User: How does this minibinder sit on its target, the HTH-type transcriptional regulator TtuA?

Target: MELRHLRYFIAVAEEGNFLTAAQRRLNICQPSLSRQIRDLELEVGVELFERQARGVVLTPAGRVFLDHARLALPQVEAASEGARQTARPKRPVLTMGFLVGLEVTWLPHLLRMIREEAPETEITLSAQSSPDLALALMRGKLDVAFLRPEQKSLGVAAEGTQA

Starting design: SPEEKILKVLVKAAFEMKKAGGEDYVIALRVNGKILLFPISPDEEDAEEQIKDLVDKFLEFSSKDGSPEELLKFLQQ

Model: The binder's first helix lies against target Trp106, Leu110, Met113 and Ile114, while its first strand pairs backbone to backbone with target Asp143, Ala145 and Leu147. Binder Lys12 and Glu23 form salt bridges with target Glu117 and Arg148, respectively. All structures and binding effects here come from computation rather than measurement. Each mutant is compared with the parent sequence, meaning the best binder so far.

User: What does p.Leu72Ile do?

Model: It is predicted to be neutral and is not kept. Neither side chain, in the binder's third helix, steadily touches the target, though binder Glu16 gains a hydrogen bond to target His109.

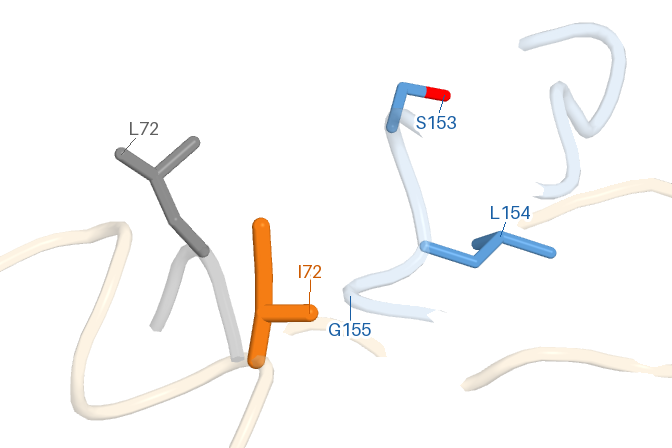
The p.Leu72Ile site, with the old side chain gray, the new one orange, and target Ser153, Leu154 and Gly155 blue. Here and below, any dashes link polar atoms that lie close in one sampled model; the text goes by what most predictions agree on, which may be fewer bonds.

User: And p.Leu75Phe, in the same helix?

Model: This is predicted to be harmless, and the parent sequence stays. Like leucine, the ring finds no lasting target partner. The same Glu16 hydrogen bond appears, again without benefit.

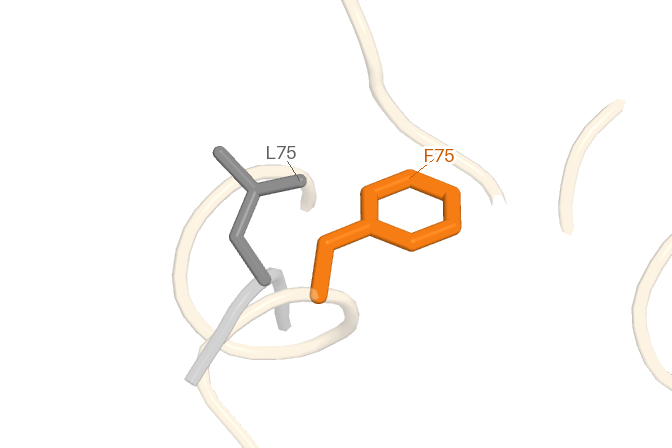
The p.Leu75Phe site, with no target residue close enough to draw.

User: What about p.Val9Thr, p.Arg30Tyr and p.Lys34Tyr together?

Model: The predicted effect is negative, and the mutant cannot be placed reliably. In the parent sequence, Val9 rests on target Met113, Ile114 and Glu117, Arg30 hydrogen-bonds to target Leu137's backbone, and Lys34 grazes target Thr161. Added polarity at position 9 or losing arginine could matter, but neither is isolated.

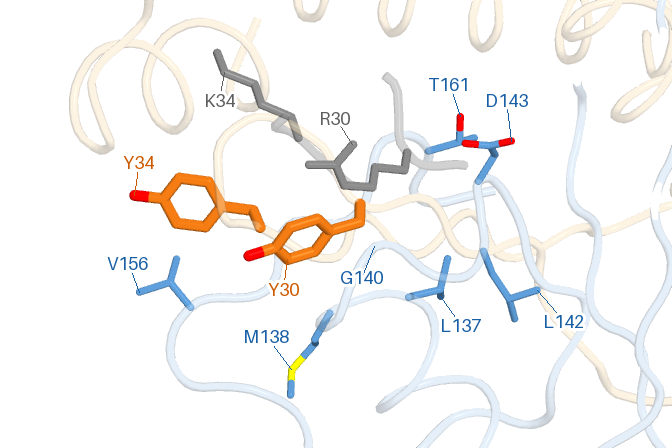
Mutations p.Arg30Tyr and p.Lys34Tyr near target Leu137, Asp143 and Thr161.

User: How about p.Leu10Gly, p.Leu29Val and p.Arg30Ser?

Model: They are predicted to weaken binding, with no dependable pose. Both binder leucines originally meet target Val144. Shrinking them and Arg30 plausibly strips away packing, and glycine may loosen the helix.

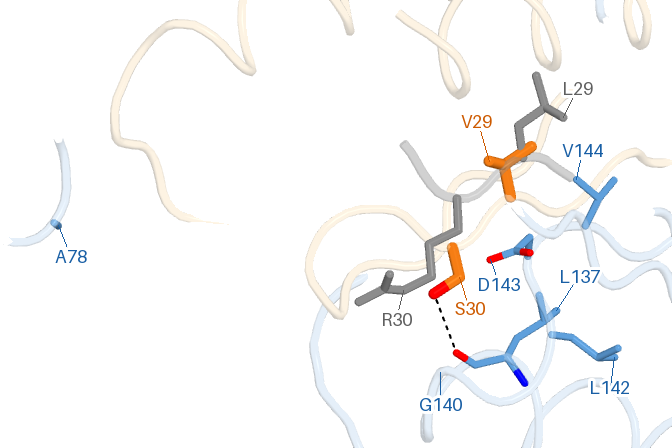
Mutations p.Arg30Ser and p.Leu29Val near target Leu137, Asp143 and Val144.

User: What happens with p.Tyr25Phe, in the first strand?

Model: The predicted effect is positive, making this the parent sequence. The pose shifts, and the ring trades target Leu102 for Phe146. Binder Glu23 picks up Leu102, while binder Lys5 and Leu29 leave target Glu117 and Val144. Dropping the hydroxyl may suit this nonpolar patch.

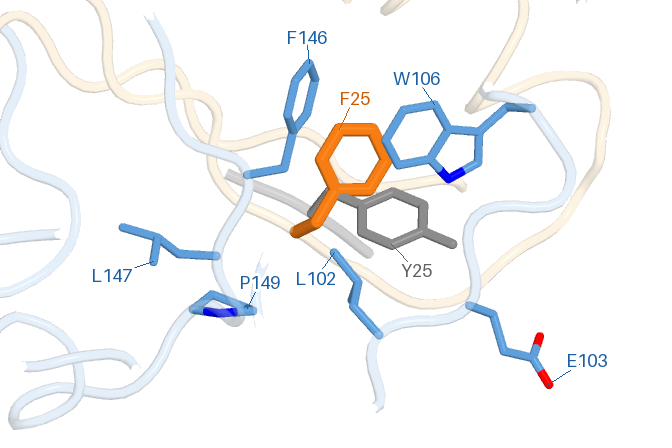
Mutation p.Tyr25Phe among target Leu102, Trp106 and Phe146.

User: And next door, p.Val26Tyr?

Model: It is predicted to be deleterious. Tyrosine retains valine's backbone hydrogen bond to target Leu147 and its packing against Pro149, and also reaches Ala163. Binder Leu29 even regains target Val144, so the contacts don't explain the setback.

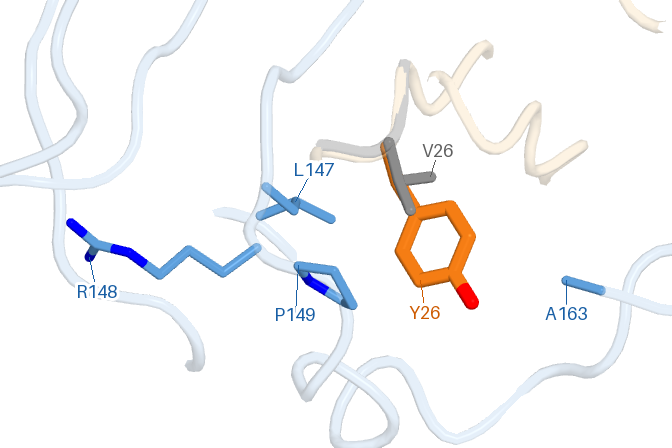
Mutation p.Val26Tyr beside target Leu147, Pro149 and Ala163.

User: How does p.Phe25Leu compare?

Model: The predicted effect is neutral, so phenylalanine stays. In a shifted pose, leucine gives up target Phe146 and only brushes Leu102, Leu147 and Pro149, while binder Glu16 and Glu23 lose some packing. An aromatic ring here therefore seems dispensable.

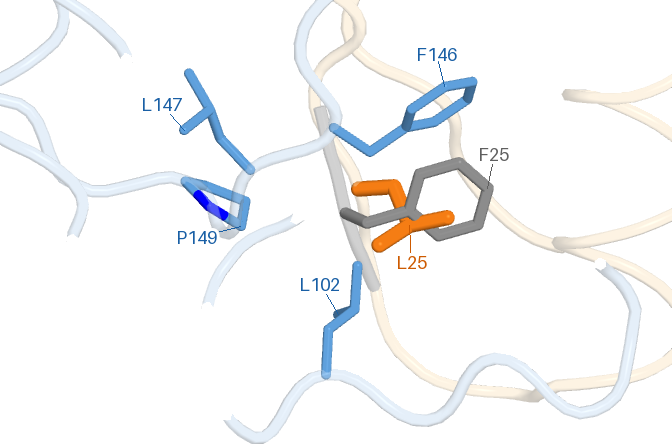
Mutation p.Phe25Leu with target Leu102, Phe146, Leu147 and Pro149.

User: What of p.Lys64Ile, p.Phe74Tyr and p.Gln76Tyr?

Model: The combination is predicted to be beneficial and joins the parent sequence. These loop and third-helix positions make no steady target contact before or after. The pose shifts, but contacts offer no explanation, and no single mutation can take credit.

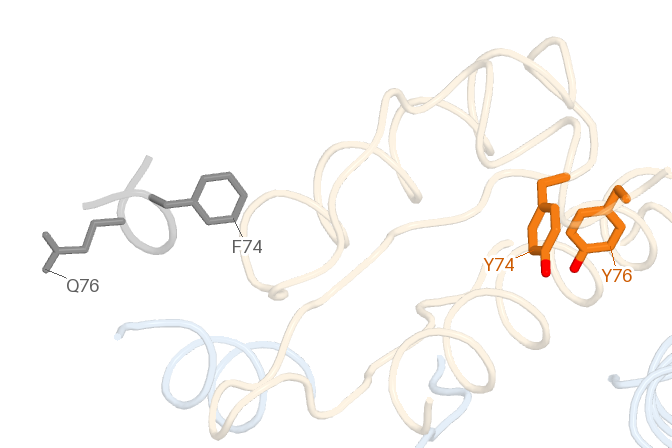
Mutations p.Phe74Tyr and p.Gln76Tyr, with no target residue nearby.

User: What does p.Pro39Met do in the second strand?

Model: It is predicted to be harmful. Unlike proline, methionine reaches target Pro149, but binder Glu16 loses target Met113, and binder Glu23 loses a hydrogen bond to target Glu103's backbone. Proline's rigidity may help hold the binder's shape.

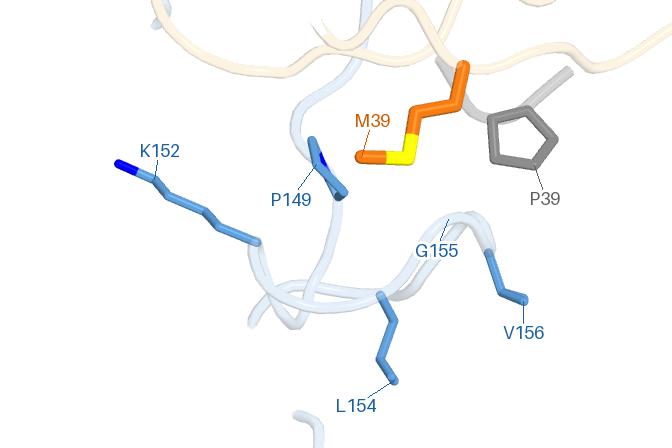
Mutation p.Pro39Met near target Pro149 and Leu154.

User: And p.Ser41Glu?

Model: Here the predicted effect is negative. Neither residue in this loop holds onto the target, so the cause may be indirect. As the pose shifts, binder Glu23 loses target Leu102 and Glu103, although binder Glu16 gains its hydrogen bond to target His109.

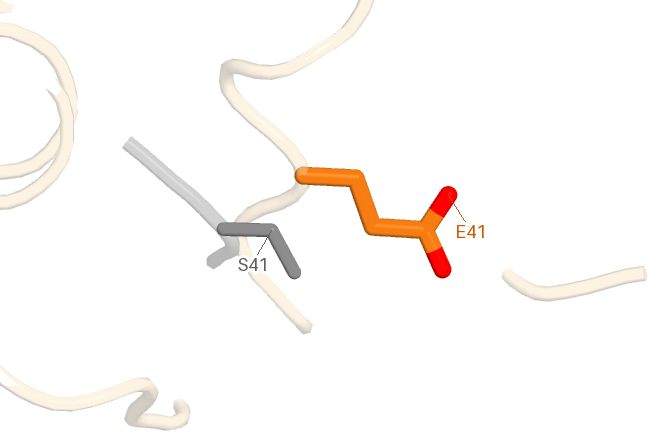
The p.Ser41Glu site, with no target residue in range.

User: What about p.Ile6Leu, in the first helix?

Model: It is predicted to strengthen binding greatly and is carried forward. Isoleucine grazes target Leu94, whereas leucine also skims Asp143 and Val144. The binder resettles: its Val9 meets target Val144, its Val26 packs against target Leu147, and its Glu16 hydrogen-bonds to target His109. Meanwhile, binder Glu23 leaves target Leu102 and Glu103, and binder Phe25 leaves target Phe146. Leucine branches farther from the backbone and generally suits helices better, so the gain may come from how the whole helix sits.

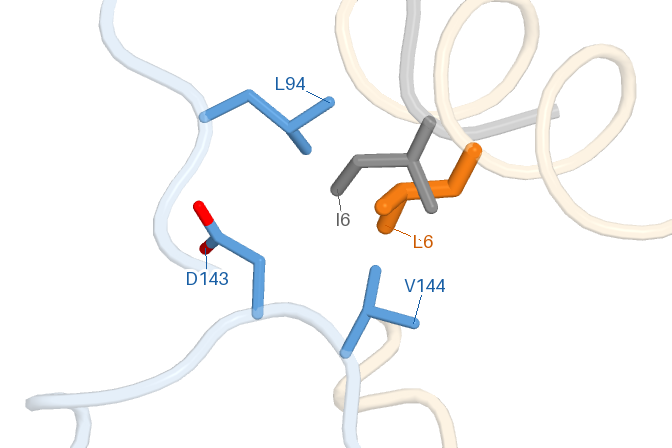
Mutation p.Ile6Leu facing target Leu94, Asp143 and Val144.

User: One turn along, what does p.Val9Ile do?

Model: The predicted effect is strongly negative. Isoleucine keeps target Ile114 but swaps Val144 for Leu94, the pose shifts, and binder Ala20 loses target Trp106. This hydrophobic spot may have little room for an extra carbon.

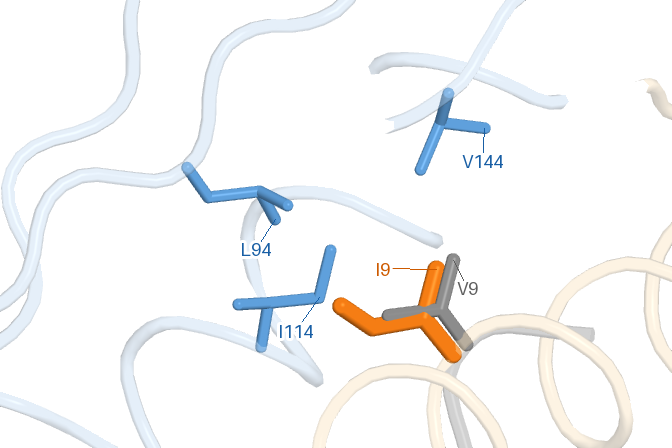
Mutation p.Val9Ile among target Leu94, Ile114 and Val144.

User: Suppose p.Pro39Met comes with p.Gln50Arg and p.Pro68Lys?

Model: That mutant is predicted to be highly deleterious. None of the replaced residues steadily touches the target. Now Met39 reaches target Pro149 and Gln162, and second-helix Arg50 reaches target Ala163, while Lys68 stays clear. Despite gains at binder Glu23 and Phe25, binder Val9, Ala20 and Ile35 lose target Val144, Trp106 and Met138, respectively. The new contacts apparently cannot replace that hydrophobic packing.

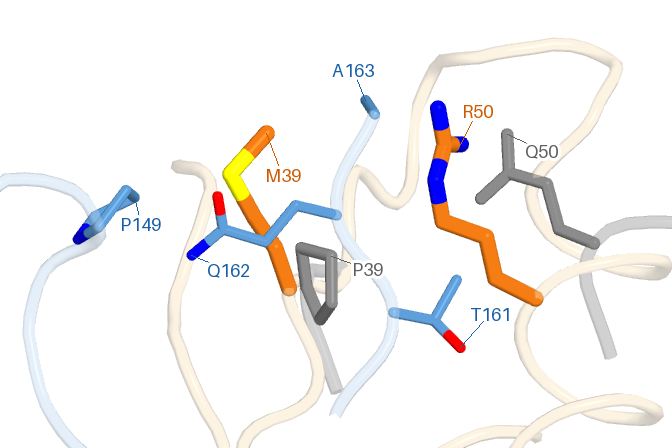
Mutations p.Pro39Met and p.Gln50Arg near target Pro149, Gln162 and Ala163.

User: How does p.Pro2Ile fare?

Model: It is predicted to weaken binding sharply. Neither residue engages the target steadily, yet the pose shifts. Binder Lys5, Leu6 and Glu23 gain packing, but binder Val9 and Met17 lose target Val144 and Phe146, and the hydrogen bond to target His109 disappears. Proline may set the start of the first helix.

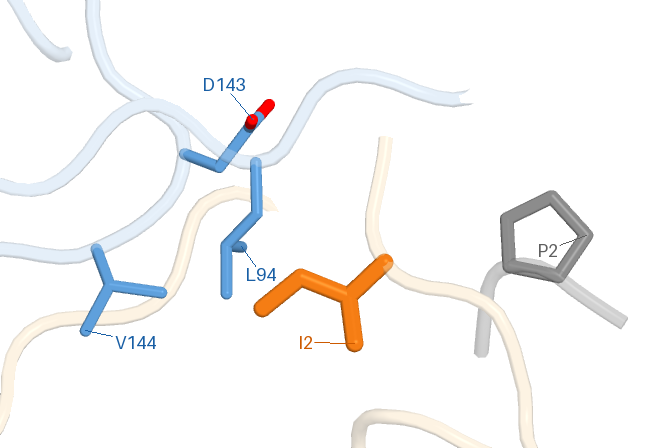
Mutation p.Pro2Ile with target Leu94, Asp143 and Val144.

User: And p.Glu23Phe, p.Phe25Val and p.Ile35Met together?

Model: They are predicted to be very harmful, leaving no trustworthy pose. Phenylalanine cannot reproduce Glu23's salt bridge to target Arg148. The other mutations may disturb Phe25's packing against target Leu102 and Trp106, and Ile35's against target Leu137 and Met138. Their individual shares are unknown.

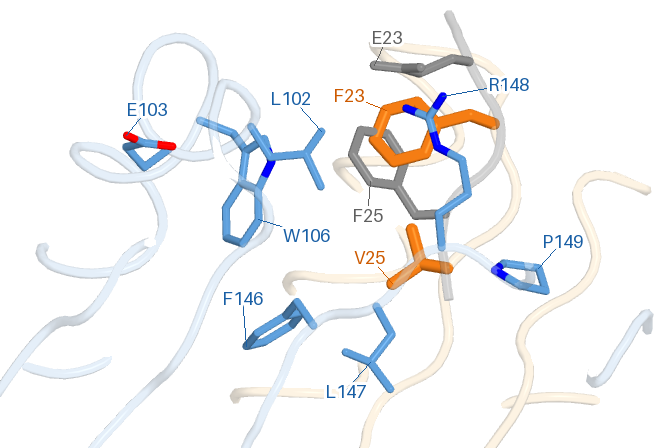
Mutations p.Phe25Val and p.Glu23Phe near target Leu102, Trp106 and Arg148.

User: What does p.Ser1Asp do?

Model: It is predicted to be neutral and is not adopted. The binder's first residue has no stable target contact either way, though its Lys5 gains a hydrogen bond to target Thr121.

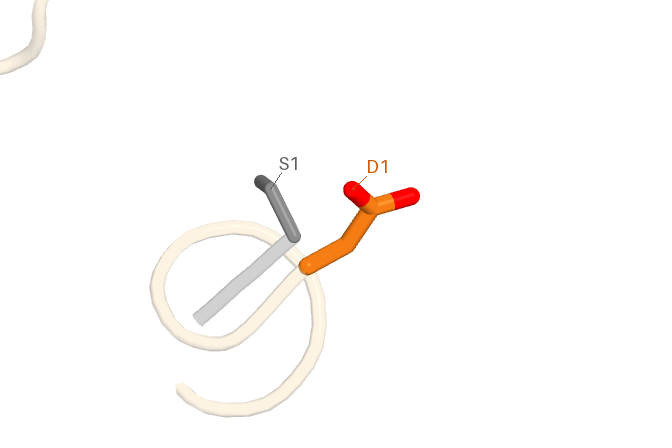
The p.Ser1Asp site, with no target residue close by.

User: Which design comes out best?

Model: The one carrying p.Ile6Leu, p.Tyr25Phe, p.Lys64Ile, p.Phe74Tyr and p.Gln76Tyr. It is predicted to bind far better than the starting design, with a confidently modelled interface.

Its sequence: SPEEKLLKVLVKAAFEMKKAGGEDFVIALRVNGKILLFPISPDEEDAEEQIKDLVDKFLEFSSIDGSPEELLKYLYQ

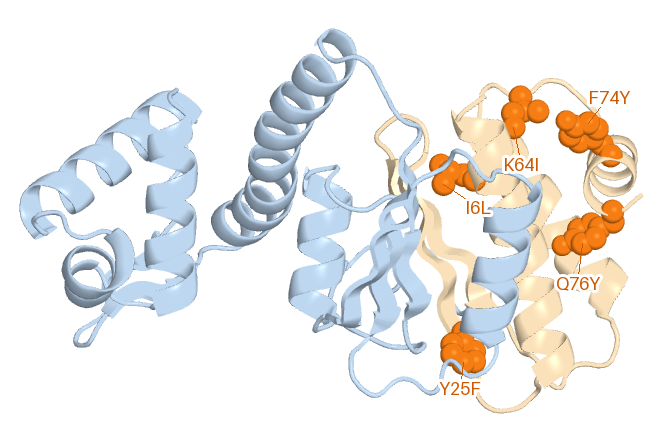
The final complex, with the target pale blue, the binder pale orange, and side chains that differ from the start as orange spheres.

User: What does this target want from a binder?

Model: The predictions favor a closely fitted nonpolar helix face: leucine at binder position 6, compact Val9 against target Ile114 and Val144, and Ala13, Met17 and Ala20 over the patch formed by target Trp106, Leu110 and Phe146. Alongside, binder Val26, Ala28 and Arg30 supply backbone pairing, with Arg30 also hydrogen-bonding to the backbone of target Leu137 and Met138, where binder Ile35 packs. Position 25 appears to suit a sizeable nonpolar side chain such as phenylalanine or leucine.

Around that core, the favored design offers polar partners: Lys8 and Lys12 for target Glu117, Glu16 for target His109, and Glu23 for target Arg148. The predictions argue against enlarging binder Val9 or Val26, replacing Pro2 or Pro39, putting glutamate at position 41, or gaining peripheral contacts at the expense of central packing.